Antibody side chains against a BolA family regulator

An arginine projects from a helix of our target, a BolA family transcriptional regulator from Pseudomonadota, beside a sheet studded with histidines. The binder is an antibody Fv. All structures and effects here are computational predictions, judged at the interface rather than measured.

Target sequence: MSARSDEIHHLLMQAFNPSALQVEDESWKHAGHTGAKESGGGHFVVHITAAKFSGKSRIACHRMVNQTLKDKFGPMIHALSIHTKAL

Starting antibody: VH: QVQLVESGPEMRKPGESLKISCKTSGYDFGWYDIAWVRQLPGKGLQWMGIIYADDSEKRYHPSVQGHVTMSTDSSLTTAYLQWSSLKASDTGIYYCARAKDLQVERQILDSWGQGTLVTVSS VL: DIQLTQSPDSLAVSLGERATINCKSSQSLLDSEYGKNNLAWYQHKSGQPPKLLFFWASIRESGVSDRFSGSGSGTDFTLTIDNLQAEDVALYYCQHSSLNSINFGQGTKLEIK

HC and LC mark the antibody's heavy and light chains, each numbered sequentially; residues without a prefix belong to the target. Each design is compared with the parent sequence, meaning the best so far.

We begin with HC Tyr32→Ser + LC Tyr34→Thr. The HC tyrosine, in CDR-H1, hydrogen-bonds to His47 and packs on His83; the LC tyrosine, in CDR-L1, touches Asn66 and Phe73. At first pass, the pair seems to hurt predicted binding. No reliable pose emerges, perhaps because small hydroxyl side chains cannot reach as far as the rings.

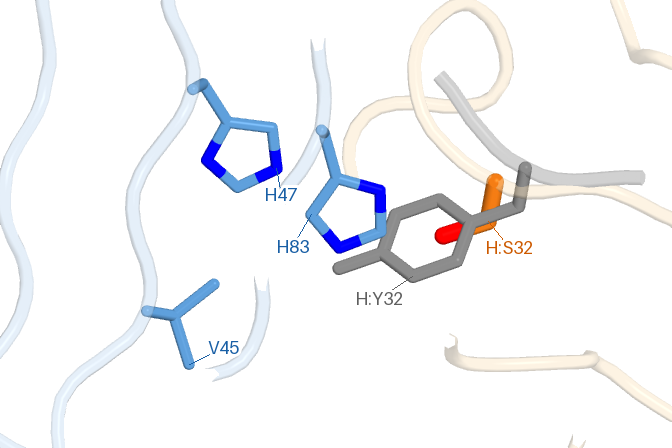
HC Tyr32→Ser near His47 and His83, with the old side chain gray, the new one orange and target residues blue. Each close-up shows one of several predicted models, with close polar atoms joined by dashes; the discussion ignores those that don't recur across predictions.

Next comes HC Tyr52→Glu + HC Asp101→Asn. HC Tyr52, in CDR-H2, packs on and hydrogen-bonds to Arg58. HC Asp101, in CDR-H3, salt-bridges that arginine and pairs its backbone with Ile82. Predicted affinity is reduced. The pose is uncertain, though disturbing two partners of Arg58 is a plausible cause.

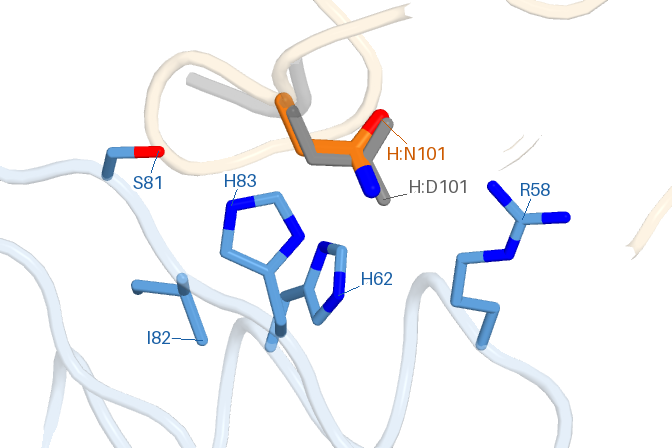
HC Asp101→Asn beside Arg58, His62 and Ile82.

HC Trp31→Met + HC Asp101→Asn pairs the same asparagine with a CDR-H1 swap, where tryptophan lies across His47, Ile48, His83, Thr84 and Lys85. The model says this mutant should bind far less avidly than the parent sequence. There is no dependable pose; flexible methionine may cover the sheet poorly.

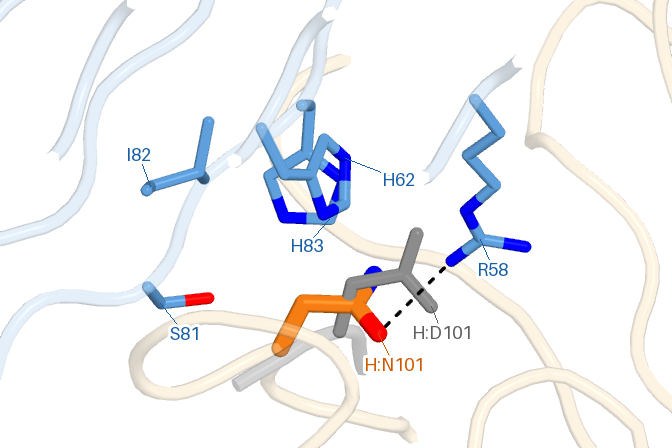
HC Asp101→Asn with Arg58, Ser81 and His83.

HC Trp31→Tyr + HC Glu105→Trp changes that sheet-covering tryptophan and a CDR-H3 glutamate resting on Ile59. It is predicted to be affinity-enhancing and becomes the parent sequence. HC Tyr31 keeps the packing and adds a hydrogen bond to Thr49, while HC Trp105 offers Ile59 a more hydrophobic partner. Either could explain the gain. HC Asp28 also gains a salt bridge to Lys85, while HC Tyr52 loses its hydrogen bond to Arg58.

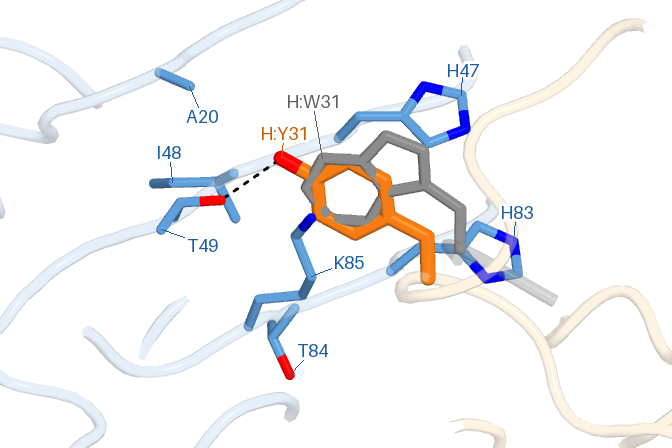
HC Trp31→Tyr among His47, Thr49, His83 and Lys85.

HC Tyr31→Ile + HC Tyr52→Gly replaces the rings lying on the sheet and on Arg58. This seems to hurt modelled binding badly. No trustworthy pose results, possibly because so much packing surface disappears at once.

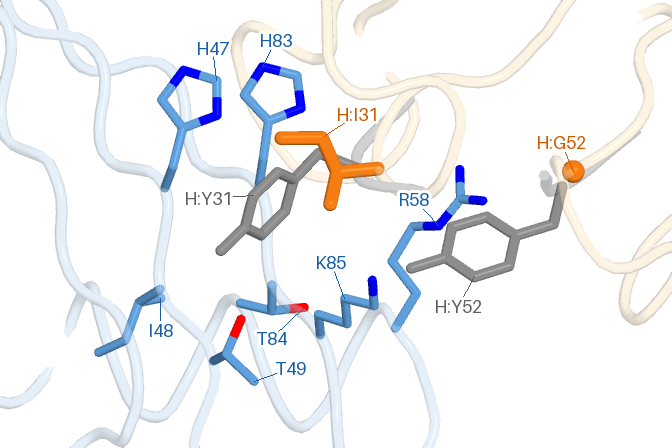
HC Tyr31→Ile + HC Tyr52→Gly with His47, Arg58 and His83.

In HC Lys100→Ser + LC Phe55→Leu, the CDR-H3 lysine salt-bridges Glu26 and packs on Ser81, and the framework phenylalanine touches His30. Computed affinity falls. Serine hydrogen-bonds to His83 but leaves Glu26, and leucine makes no lasting contact. The lost charge pair is a likely cost.

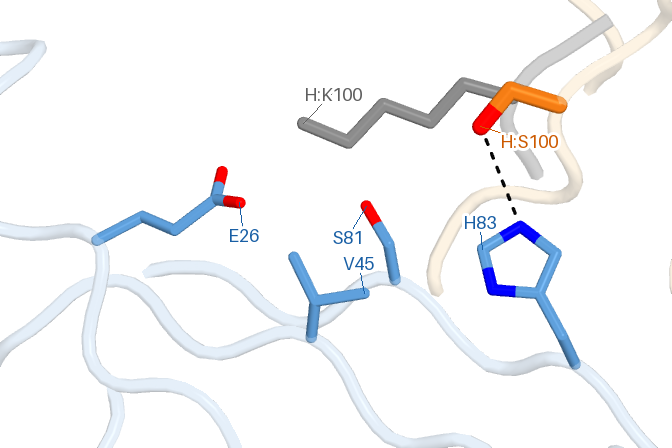
HC Lys100→Ser near Glu26, Ser81 and His83.

HC Tyr52→Phe removes only the hydroxyl from a ring packed on Arg58. The mutant is expected to bind more avidly and becomes the parent sequence. Phenylalanine just grazes Arg58 in this model, and HC Trp105 gains contact with His62. The hydroxyl, no longer bonded to the target, was probably dispensable, though that does not fully explain the gain.

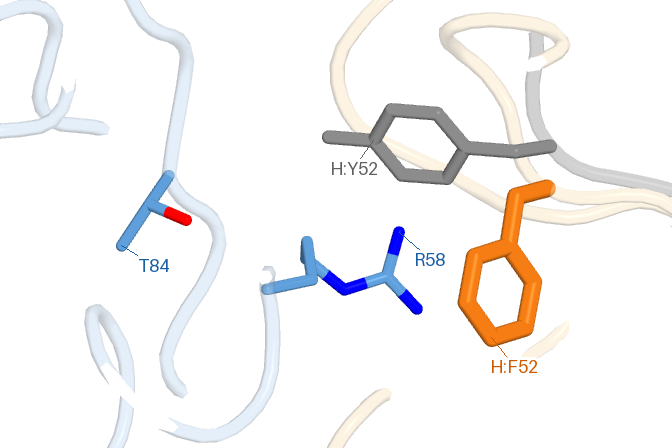
HC Tyr52→Phe beside Arg58 and Thr84.

HC Lys100→Thr + HC Leu102→Tyr alters the partner of Glu26 and a CDR-H3 leucine whose backbone bonds to His62. The prediction classes it as strongly affinity-reducing. Threonine packs on His83 and tyrosine on Leu80 and Ser81, but the salt bridge goes and neighboring residues lose hydrogen bonds. The bulkier ring may also displace the loop.

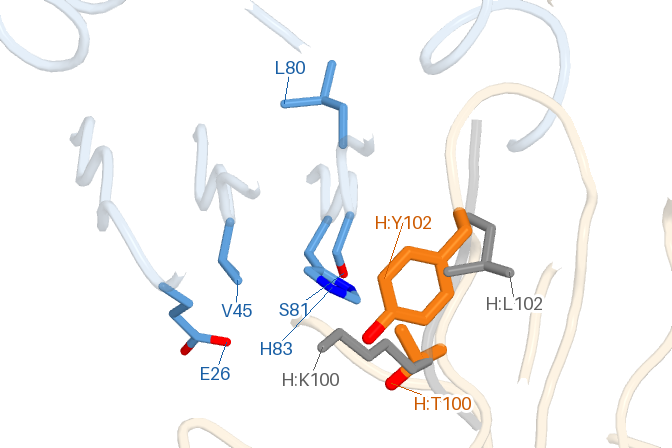
HC Lys100→Thr + HC Leu102→Tyr with Glu26, Leu80, Ser81 and His83.

HC Lys100→Tyr + LC Ile59→Gln changes the same lysine and a CDR-L2 isoleucine nestled against His30, His33 and His43. Predicted binding seems to suffer greatly. The pose is unresolved, but once again the positive charge facing Glu26 is missing.

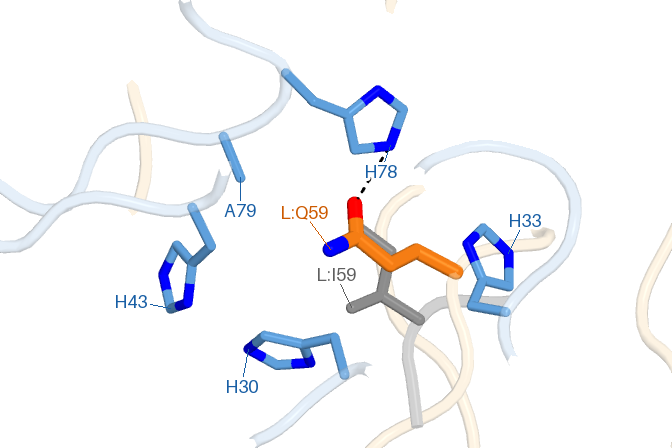
LC Ile59→Gln among His30, His33 and His43.

HC Tyr31→Leu + HC Asp101→Gln replaces the ring on the sheet and the aspartate paired with Arg58. Modelled affinity is sharply reduced. Glutamine keeps the Ile82 backbone pairing and bonds to His62, but forms no salt bridge. Leucine packs only on His47, suggesting that hydrophobicity cannot substitute for a broad ring.

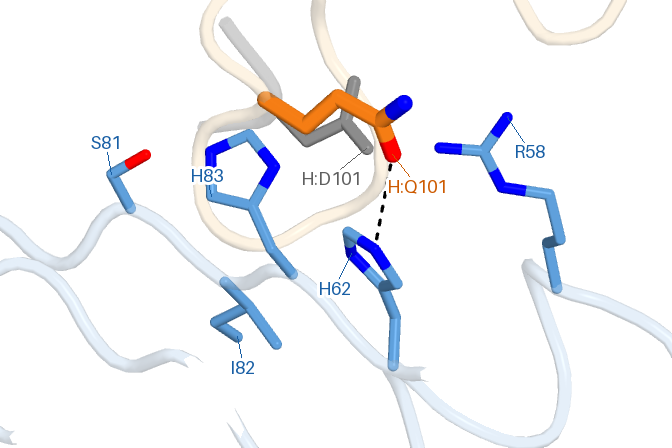
HC Asp101→Gln near Arg58, His62 and Ile82.

HC Tyr31→Trp + HC Gln103→Ala exchanges the tyrosine bonded to Thr49 and a CDR-H3 glutamine that packs on Phe73 and Leu80 and bonds to the Leu80 backbone. By prediction, this mutant should bind much less avidly. Tryptophan covers the sheet but misses Thr49, and alanine only brushes His62 and Leu80. Losing the glutamine's anchorage probably contributes.

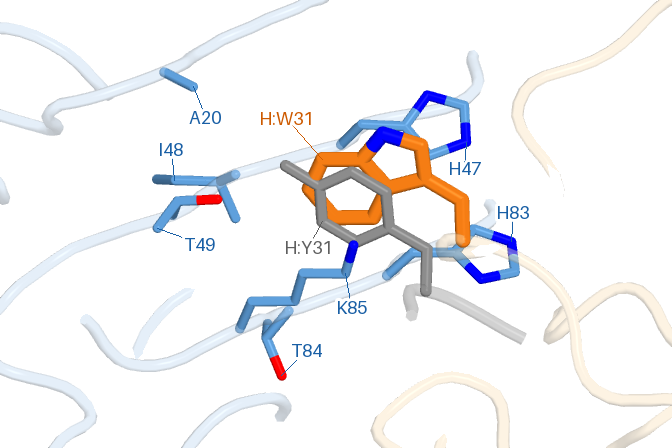
HC Tyr31→Trp over His47, Thr49 and His83.

HC Tyr31→Asp + LC Tyr34→His changes the rings on the sheet and on Phe73. Its computed classification is strongly affinity-reducing. No convincing pose appears; a short, charged aspartate is presumably ill suited to covering the sheet.

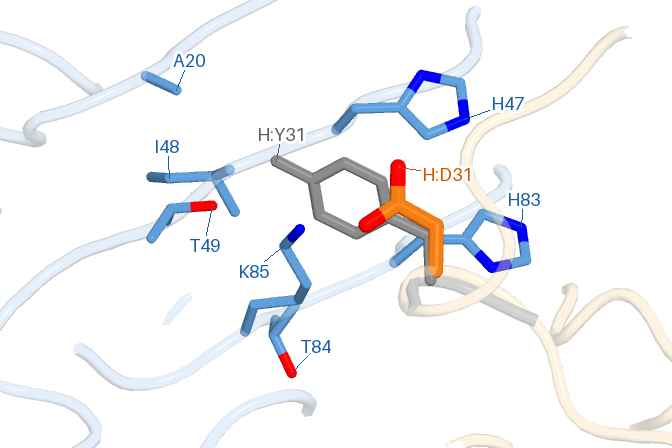
HC Tyr31→Asp laid onto the earlier design's pose, near His47, Thr49 and His83.

HC Tyr31→Trp + HC Asp101→Asn revisits the partners of Thr49 and Arg58. The combination seems to hurt predicted binding. Both residues keep their packing, but the Thr49 bond and the HC Asp28 salt bridge to Lys85 vanish. HC Glu57 takes over pairing with Arg58, apparently without making up the losses.

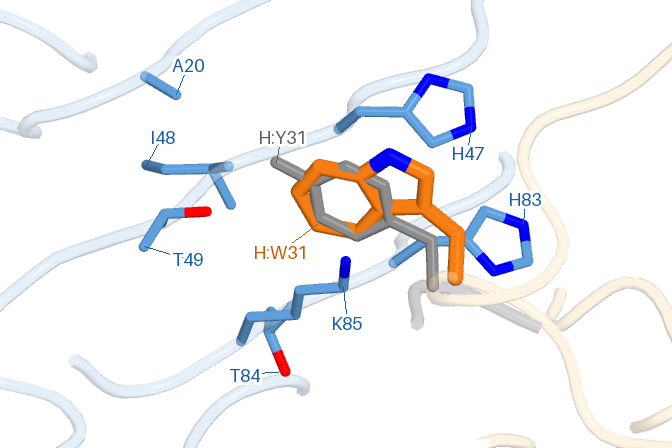
HC Tyr31→Trp with Thr49, His83 and Lys85.

In HC Val104→Ser + LC Phe55→Ile, the CDR-H3 valine skims His62 and Asn66, and the phenylalanine rests on His30. Predicted affinity is essentially unchanged. Serine skims His62 and isoleucine has no stable contact, so both positions look peripheral. That points toward the lysine swap in the earlier HC Lys100→Ser design.

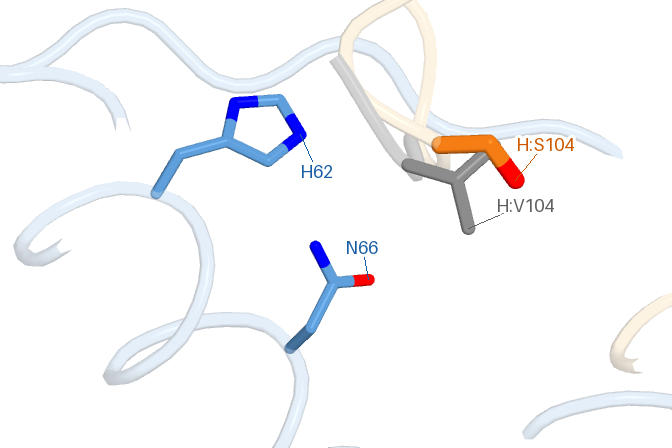
HC Val104→Ser beside His62 and Asn66.

HC Asp101→Thr + LC Asp31→Glu changes the aspartate contacting Arg58, Ser81, Ile82 and His83, plus a CDR-L1 residue with no regular target contact. The mutant is predicted to bind more avidly and becomes the parent sequence. Threonine keeps the Ile82 pairing and packs on His62, HC Glu57 salt-bridges Arg58, and LC Glu31 stays clear of the target. A charge at HC 101 is thus not essential. Threonine's branched shape may suit strand-like pairing, although neither swap is tested alone.

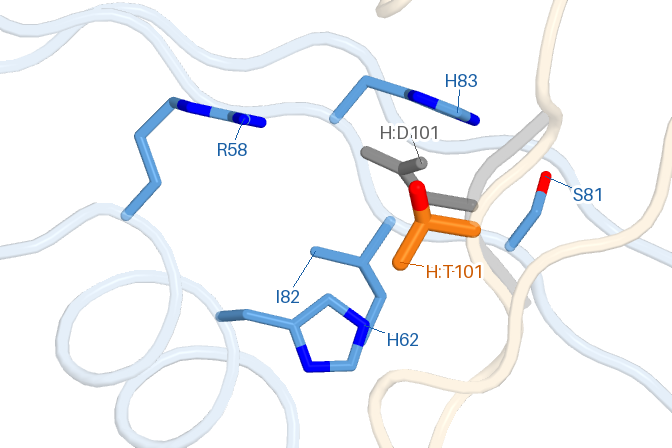
HC Asp101→Thr among Arg58, His62 and Ile82.

HC Tyr32→Leu replaces the ring that bonds to His47 and packs on His47 and His83. The model classes it as affinity-reducing. Leucine holds no contact and the HC Glu57 salt bridge lapses, although HC Tyr27 picks up His47. The site probably prefers tyrosine's reach and hydroxyl, consistent with the serine design.

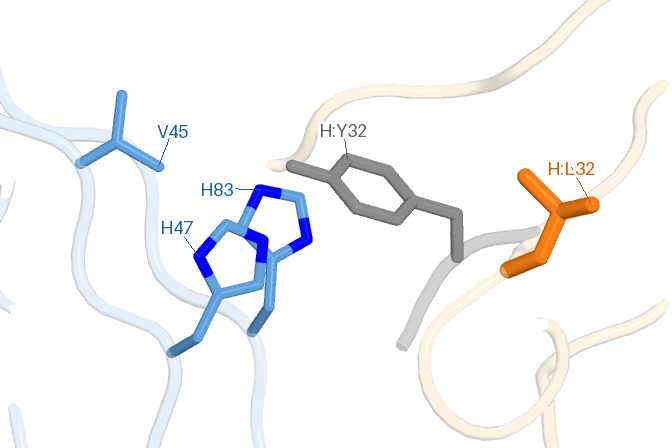
HC Tyr32→Leu near Val45, His47 and His83.

LC Ile59→Leu changes a residue now packing only on His43. The swap seems neutral for predicted binding, and the parent sequence stays. Leucine touches His78 instead, apparently trading one modest contact for another.

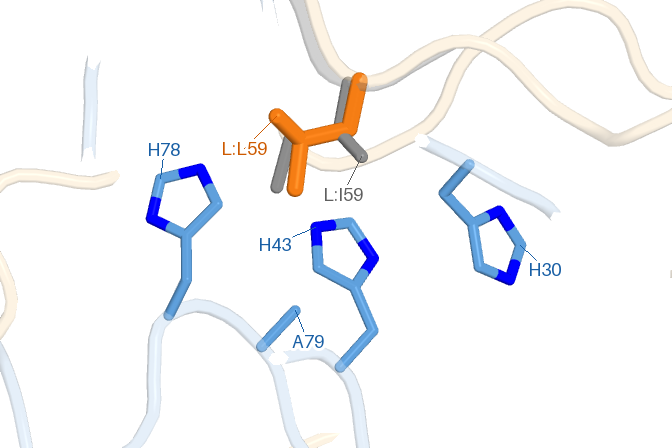
LC Ile59→Leu near His43 and His78.

LC Lys36→Leu replaces a CDR-L1 lysine that packs on and hydrogen-bonds to His78. Computed affinity is about the same, so the lysine stays. Leucine hardly reaches His78, but HC Gln103 bonds to that residue's backbone and LC packing on His30 returns, perhaps compensating.

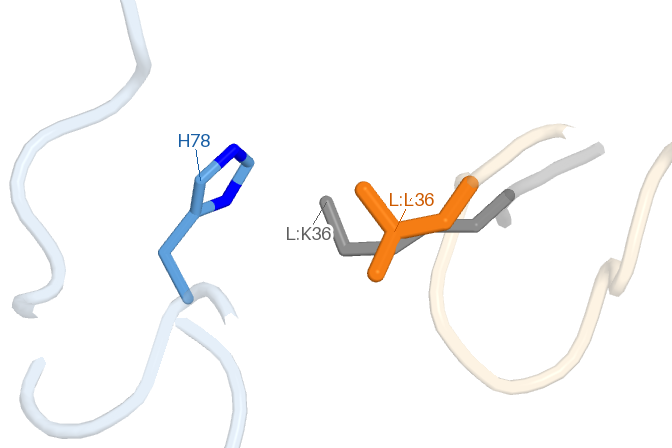
LC Lys36→Leu beside His78.

The best design overall carries HC Trp31→Tyr + HC Tyr52→Phe + HC Asp101→Thr + HC Glu105→Trp + LC Asp31→Glu. It is predicted to bind far better than the starting antibody, with a confidently modelled interface.

Final antibody: VH: QVQLVESGPEMRKPGESLKISCKTSGYDFGYYDIAWVRQLPGKGLQWMGIIFADDSEKRYHPSVQGHVTMSTDSSLTTAYLQWSSLKASDTGIYYCARAKTLQVWRQILDSWGQGTLVTVSS VL: DIQLTQSPDSLAVSLGERATINCKSSQSLLESEYGKNNLAWYQHKSGQPPKLLFFWASIRESGVSDRFSGSGSGTDFTLTIDNLQAEDVALYYCQHSSLNSINFGQGTKLEIK

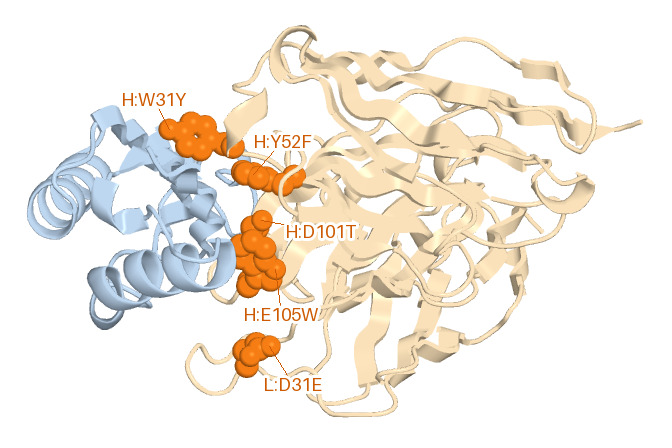
The final complex, with the target pale blue, the binder pale orange and side chains that differ from the start as orange spheres.

What does this target want? On the sheet around His47 and His83, the predictions favor tyrosines at HC 31 and HC 32, with hydroxyls for Thr49 and His47. Along the strand edge, they favor threonine at HC 101, its backbone paired with Ile82, and glutamine at HC 103 against Leu80 and Phe73. Around Arg58 and Ile59, the preferred design places phenylalanine at HC 52 and tryptophan at HC 105. It also matches charges: HC Asp33 and HC Glu57 with Arg58, HC Asp28 with Lys85, and HC Lys100 with Glu26.

The predictions discourage non-aromatic residues at HC 31 and HC 32, removing the charge at HC 100, trimming HC Gln103, and asparagine or glutamine at HC 101, though most of this evidence comes from paired swaps. HC 104, LC 36, LC 55 and LC 59 appear more forgiving, at least toward serine at the first and aliphatic side chains at the others.